Mutating a minibinder against a DUF1934 protein

The target is a DUF1934 domain-containing protein from Abiotrophia.

Target sequence: MRRVSIDLQVEQQIIYPDSQQVERYDHKTQAVLLELESFTKLTYQNLNQEPVEVKWLPQADGSTQIQVSQAQGILLFVPNQETTTSYQTPQGSWTLSVHTQHLHWHFEPADQPGKTRYALTIDYQLKNDQELLGNYRFRLIYVA

Starting binder sequence: MSREFDFFFYIFFRAARRLAERYRERPGEKVKSEKLLQALRIFLYEFPDDEEFRELALEVLSRR

Backbone model:
């Protein structure tokens, strides 16, 4: 088990179909990286000061899934598959489909000796039933 | 400091708003999706000070 504090760059985009418009939301924050034998977890605070938890979930077939957990719901990213997520509140819930288009976890040597720069990129879509609502990108970048 | 919010929560709100805006573009069409109607009720509660969204959501909710 290894537990370290890191500087995290969080990049998020909404990419609108047909208009080439992109909304970008970037911020830097402190995060806690926890490396366990069965999975890796990264925890940071969002812009509302609420915890976000990102898990790398190795699967029996050798693939990796990414789970993003928050108070109101869980997003599960499975490469080239649709999953279901629910936005849960005391007033009710709204269920959407999440289609993961690309999931990339890549590494390169960092400028600091003995350190590695990691980048997670997830490209996904949200759908209400069969209706495409948008295309989205979620990126995490850190050195450890 | 305009607003601090979780991006994943925000994309659900923007998705609900976009669906509702499509009904404004189609006058006379009844709203068939109970999921959309529920989402509008949720986000009216979550964003009580967003007057543009409030007007849009109440318009769409009235077209059941």
């Amino acid at each position: 088990m290894r537990r370290v504090s890191i500087d995290l760059q969080v990049e998020q985009q909404i990419i609108y179909p047909d208009s080439q418009q992109v909304e970008r939301y970037d911020h830097k924050t402190q995060a806690v990286l926890l490396e366990l034998e069965s999975f890796t977890k990264l925890t940071y605070q969002n812009l509302n000061q609420e915890p976000v938890e990102v898990k790398w979930l190795p699967q029996a077939d050798g693939s990796t899934q990414i789970q993003v957990s928050q108070a109101q719901g869980i997003l599960l990213f499975v490469p080239n598959q649709e999953t279901t997520t629910s936005y849960q509140t005391p007033q009710g819930s709204w269920t959407l489909s999440v289609h993961t288009q690309h999931l990339h976890w890549h590494f390169e040597p960092a400028d600091q000796p003995g350190k590695t720069r990691y980048a997670l990129t997830i490209d996904y879509q949200l759908k209400n039933d069969q209706e495409l609502l948008g295309n989205y990108r979620f990126r995490l970048i850190y050195v450890a | 400091m305009s607003r601090e919010f979780d991006f994943f929560f925000y994309i659900f709100f923007r998705a609900a708003r976009r669906l509702a805006e499509r009904y404004r573009e189609r006058p006379g069409e009844k709203v068939k999706s109970e999921k959309l109607l529920q989402a509008l009720r949720i986000f009216l509660y979550e964003f009580p000070d967003d007057e543009e969204f409030r007007e849009l959501a109440l318009e769409v909710l009235s077209r059941r």

Every structure and effect on binding here comes from prediction, not from laboratory measurement.

1. Problem: The binder takes arginine in place of Tyr10, which rests on target Ile14 and Tyr25, and glutamine in place of Arg14, which bonds to target Tyr16 and Glu23. Does binding drop? Solution: No, predicted binding climbs, and this mutant becomes the baseline. Binder Arg10 hydrogen-bonds to target Tyr25, and binder Gln14 to target Tyr136 and the Leu133 backbone. These bonds may outweigh the lost salt bridge, though neither mutation is tested alone.

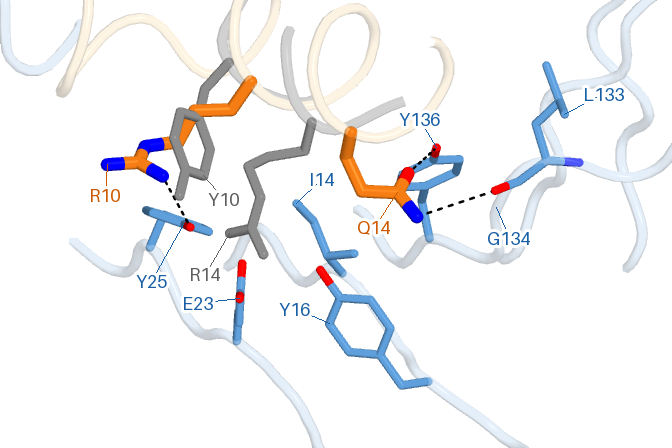
Arg10 and Gln14 near target Tyr25, Leu133 and Tyr136, with old side chains gray, new ones orange and target residues blue. Dashes in these pictures mark polar contacts in a single prediction; only those that persist from model to model count as bonds in the text.

2. Problem: Threonine goes in place of Phe8, which lies against target Gln70, Leu75 and Tyr87, glycine in place of Ile11, against target Leu126 and Tyr136, and aspartate in place of the noncontacting Lys32. What happens to complex formation? Solution: It is predicted to be disfavoured. The pose shifts, and new hydrogen bonds to target Gln70 and Tyr136 apparently cannot replace the hydrophobic bulk.

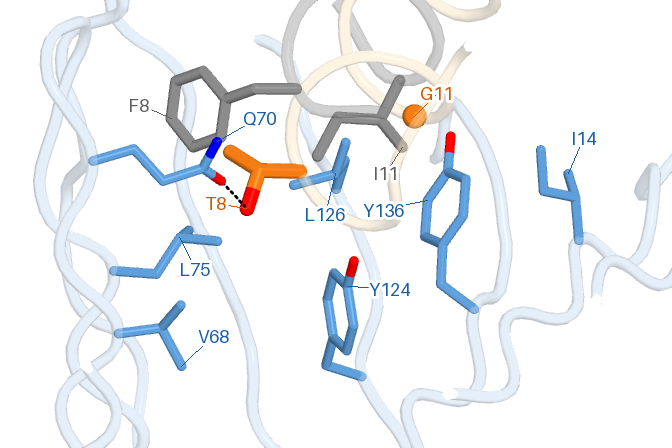
Thr8 and Gly11 near target Gln70, Leu75 and Tyr136.

3. Problem: With asparagine in place of Ser33, a binder loop residue without lasting target contact, does the mutant retain, exceed or fall short of baseline binding? Solution: It is predicted to retain it, and the baseline stays. The asparagine only grazes target Asn128, probably too lightly to matter.

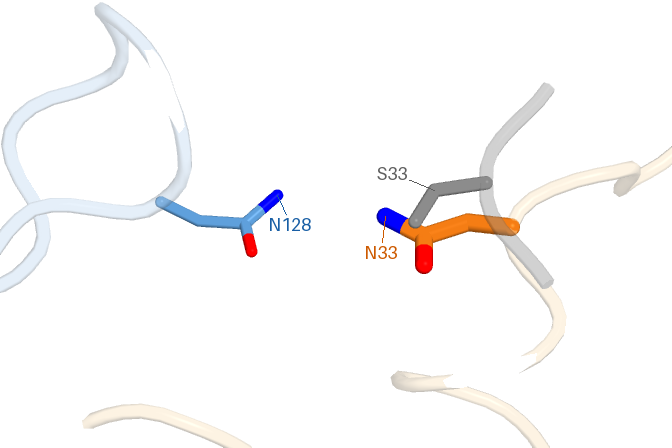
Asparagine in place of Ser33, near target Asn128.

4. Problem: How would alanine in place of Ser62, off the interface in the binder's third helix, change the interaction? Solution: Little change is predicted, and the mutation is not kept. Alanine does not engage the target either.

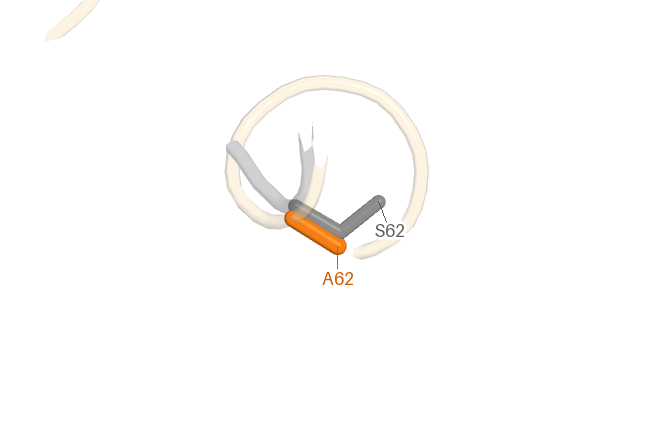
Alanine in place of Ser62, with no target residue nearby.

5. Problem: Judge histidine in place of Arg10, which leans on and hydrogen-bonds to target Tyr25: does binding drop? Solution: Yes, predicted binding drops. Histidine bonds to both Glu23 and Tyr25 of the target, so its own contacts do not explain this. The cost may lie nearby, where binder Gln14 loses its bond to the target backbone.

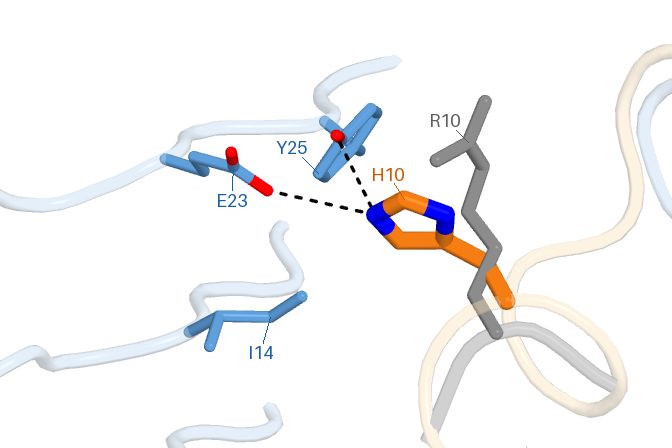
Histidine in place of Arg10, near target Ile14, Glu23 and Tyr25.

6. Problem: What does aspartate in place of Ile11, seated against target Leu126 and Tyr136, do to complex formation? Solution: It is predicted to be strongly disfavoured. No reliable pose emerges, plausibly because burying a charge among hydrophobic side chains is costly.

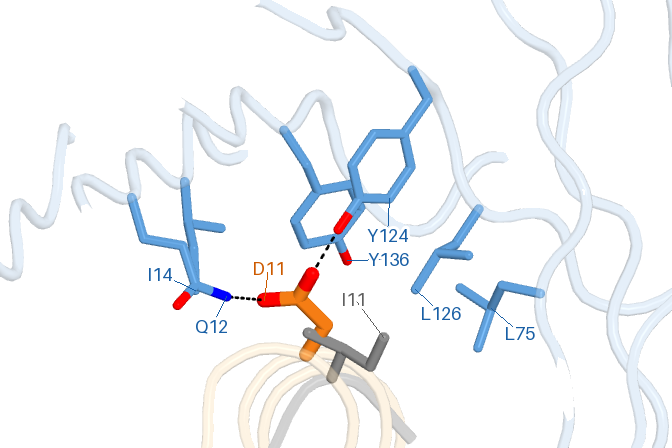
Aspartate in place of Ile11, near target Leu126 and Tyr136.

7. Problem: Put proline in place of Phe7, which covers target Gln12 to Ile14 and Tyr25, and isoleucine in place of both Phe8, against target Gln70 and Leu75, and Phe43, against target Tyr87 and Trp94. How does binding compare with the baseline? Solution: It is predicted to fall far short. The new residues keep only target Gln12, Gln70 and Tyr87, respectively, suggesting that smaller side chains cannot span what the rings cover.

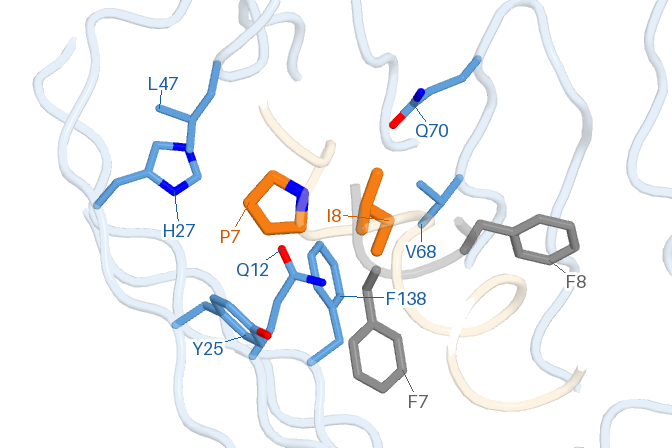
Pro7 and Ile8 near target Gln12 and Gln70, with the old binder laid onto the new pose.

8. Problem: Phenylalanine goes in place of Arg3, which grazes target Tyr87, proline in place of Phe7, over target Gln12 to Ile14, and arginine in place of Tyr45, against target Gln91. How would the interaction change? Solution: It is expected to weaken. Proline misses target Gln13 and Ile14, while the other two merely brush target Asn48 and Gln91. Lost aromatic packing is a likely cause.

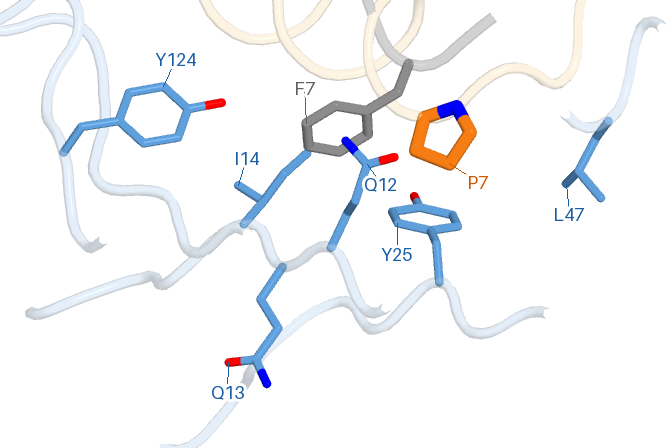
Proline in place of Phe7, near target Gln12, Ile14 and Tyr25.

9. Problem: Judge proline in place of Phe7 with threonine in place of Phe8, removing the rings on target Ile14 and Leu75: does binding drop? Solution: Yes, it drops in the prediction. The replacements reach only target Gln12 and Gln70, and binder Gln14 loses its hydrogen bonds. The rings probably help seat the whole first helix.

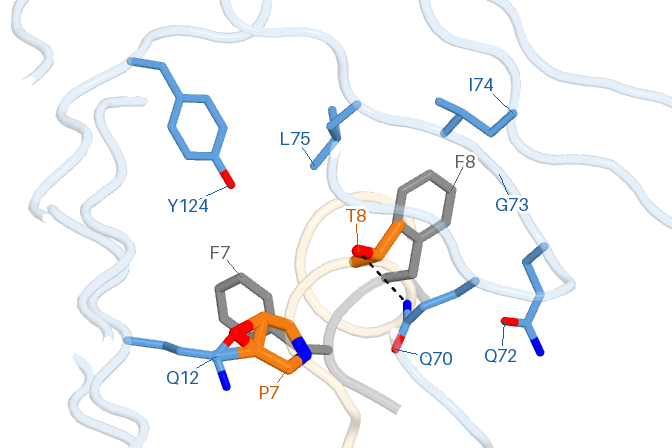
Pro7 and Thr8 near target Gln12, Gln70 and Leu75.

10. Problem: Binder Phe12 contacts target Thr85, Ser86, Tyr87, Trp94 and Leu96. What does methionine in its place do to complex formation? Solution: It is predicted to be favoured, giving a new baseline. Methionine keeps target Tyr87, Trp94 and Leu96, binder Ile11 gains target Ile14, and binder Lys35 pairs with target Asp129. A flexible hydrophobic chain may let the binder settle differently.

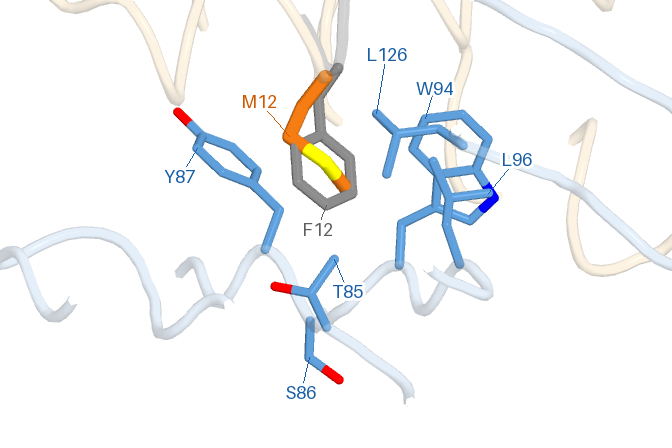
Methionine in place of Phe12, near target Tyr87, Trp94 and Leu96.

11. Problem: Leucine goes in place of Phe9, on target Tyr87, glycine in place of Arg10, on target Tyr25, and leucine in place of Ala15, against target Trp94 and Leu133. Is baseline binding retained, exceeded or missed? Solution: Predicted binding falls far short. With no dependable pose, we can only suspect crowding at binder position 15 or a helix loosened by glycine.

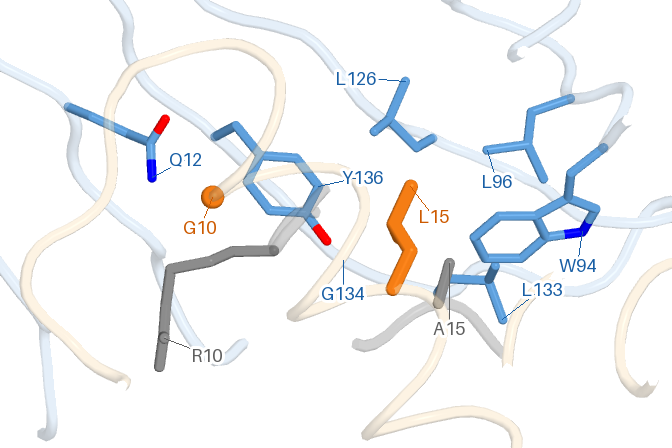
Gly10 and Leu15, with target Trp94, Leu133 and Tyr136.

12. Problem: How would threonine in place of Phe8, against target Leu75 and Tyr87, and glycine in place of Ile11, among target Ile14, Tyr124, Leu126 and Tyr136, change the interaction? Solution: The modelled interaction weakens greatly. No convincing pose remains, presumably because hydrophobic anchoring is lost, as in mutant 2.

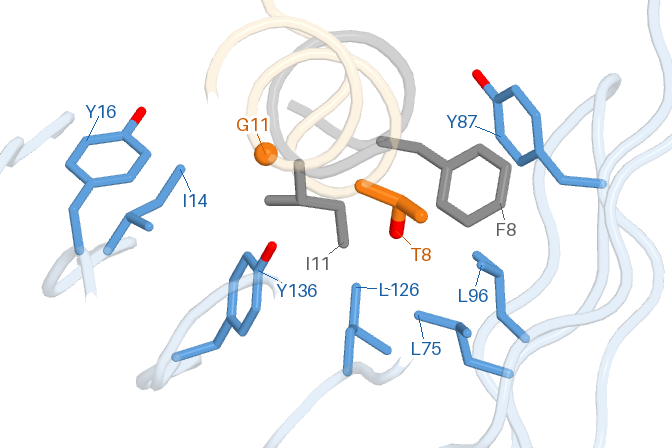
Thr8 and Gly11, with target Leu75, Leu126 and Tyr136.

13. Problem: Judge tyrosine in place of Phe8, beside target Gly73 and Leu75, with arginine in place of Ala15, against target Trp94 and Leu133: does binding drop? Solution: Yes, predicted binding drops sharply. The binder cannot be placed reliably. A buried hydroxyl or a long charged chain in a tight space could be responsible.

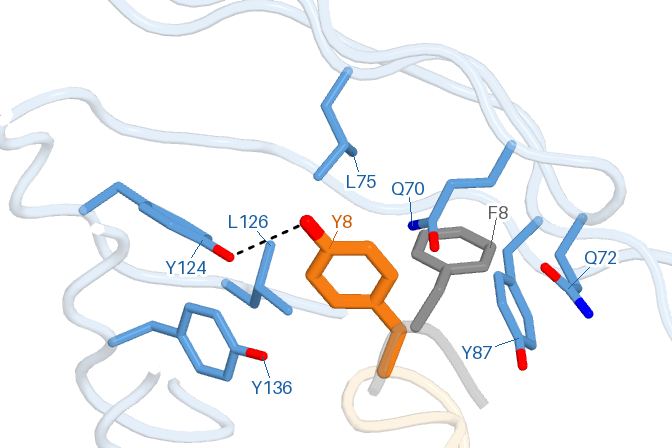
Tyrosine in place of Phe8, with target Gln70, Leu75 and Tyr87.

14. Problem: Tyrosine goes in place of Phe9, on target Tyr87, and lysine in place of Glu46, on target Thr89. What happens to complex formation? Solution: It is predicted to be strongly disfavoured. Tyrosine keeps target Tyr87, lysine leaves target Thr89, and binder Met12 loses target Trp94. These modest changes do not fully explain so large an effect.

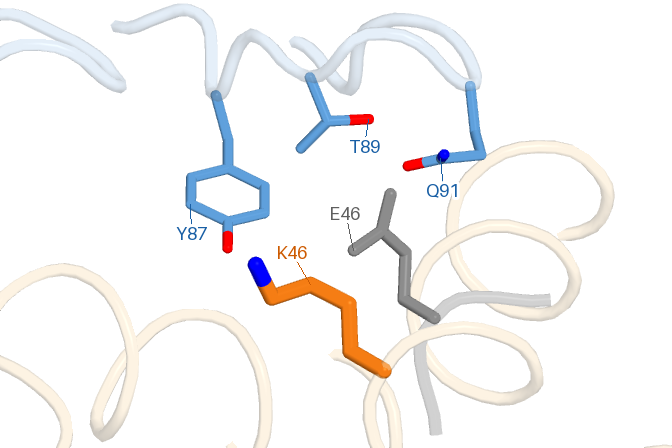
Lysine in place of Glu46, near target Tyr87, Thr89 and Gln91.

15. Problem: Take methionine in place of Phe7, on target Ile14 and Tyr25, valine in place of Ile11, on target Leu126 and Tyr136, and tyrosine in place of Gln38, bonded to the target's Gln91 backbone. How does binding compare with the baseline? Solution: It is computed to fall far short. No trustworthy pose appears, so thinner packing and the lost bond both remain possible causes.

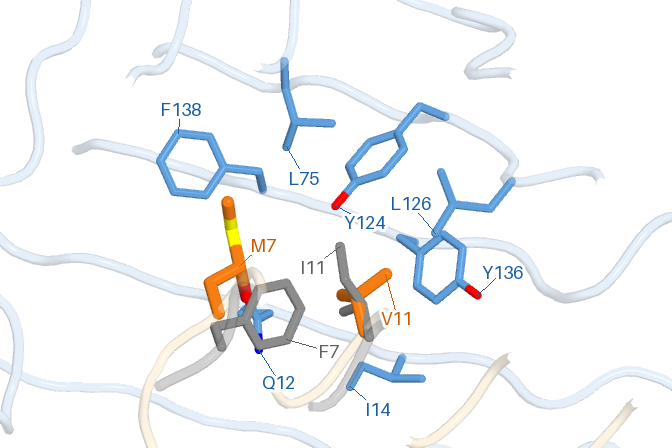
Met7 and Val11, with target Ile14, Leu126 and Tyr136.

16. Problem: Asparagine goes in place of Phe5, which skims target Leu47 and Asn48, phenylalanine in place of Met12, on target Tyr87, Trp94 and Leu96, and alanine in place of Leu19, on target Asn128 and Leu133. How would the interaction change? Solution: It is predicted to strengthen, and this becomes the baseline. Asparagine settles on target Leu47, phenylalanine regains target Thr85 and Ser86, and alanine just reaches target Leu133. Since methionine does better in mutant 10, the gain may come from the other mutations, but none is isolated.

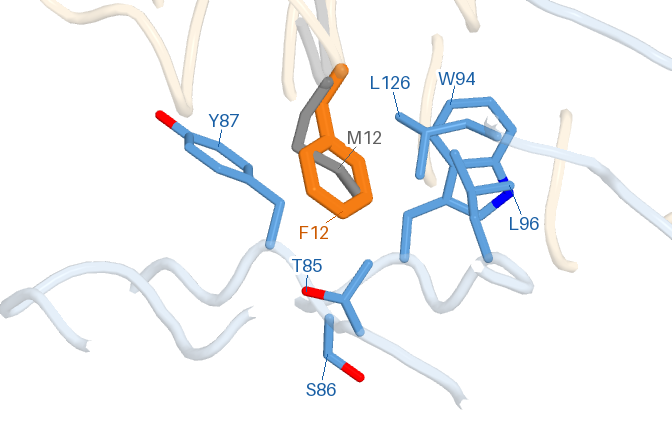
Phenylalanine in place of Met12, near target Thr85, Tyr87 and Trp94.

17. Problem: Judge methionine in place of Phe9, which lies on target Tyr87: does binding drop? Solution: Yes, modelled binding drops. Methionine keeps that contact, though perhaps less snugly than a ring, and binder Phe8 loses target Ser86.

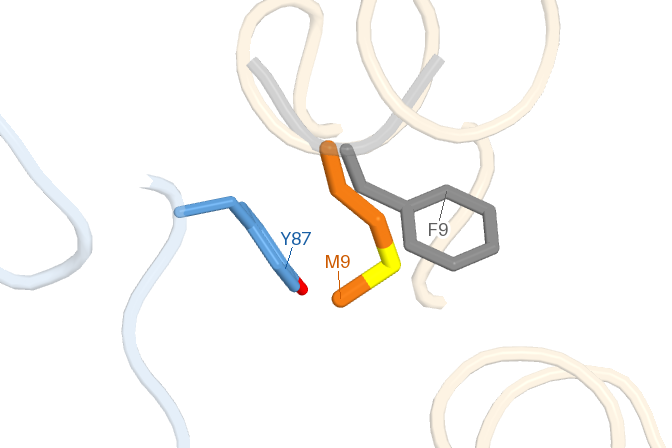
Methionine in place of Phe9, near target Tyr87.

The best design is mutant 16, predicted to bind far better than the start. It carries Asn5, Arg10, Gln14 and Ala19, with Phe12 restored.

Final binder sequence: MSRENDFFFRIFFQAARRAAERYRERPGEKVKSEKLLQALRIFLYEFPDDEEFRELALEVLSRR

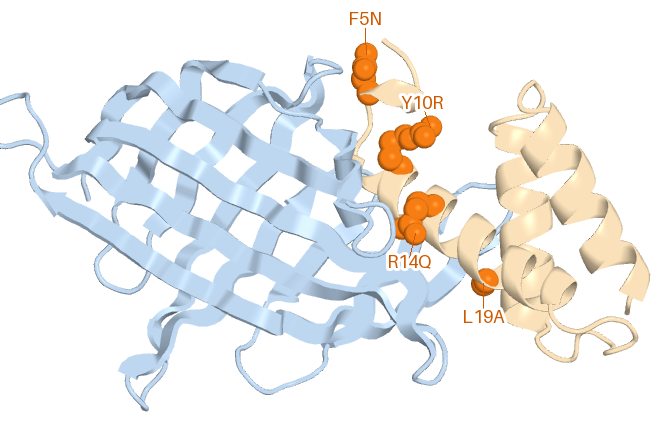
The final complex, with the target pale blue, the binder pale orange and side chains that differ from the start as orange spheres.

What, then, does this target want? The predictions favour a first helix with a hydrophobic face: binder Phe7 over target Ile14 and Tyr25, binder Phe8 against target Gly73 and Leu75, binder Phe9 on target Tyr87, and binder Ile11 against target Leu126 and Tyr136. Binder position 12 accepts phenylalanine or methionine beside target Trp94, while position 15 probably needs to stay small.

Alongside that face, they favour binder Arg10 and Gln14 together, hydrogen-bonding to target Tyr25, Tyr136 and the Leu133 backbone. The binder's second helix adds Ile42, Phe43, Tyr45 and Glu46 along target Tyr87 to Trp94. The predictions argue against aspartate at binder position 11, histidine at 10 and methionine at 9. They also discourage shrinking positions 7, 8 and 11 or enlarging 15, although that evidence comes only from combined mutations.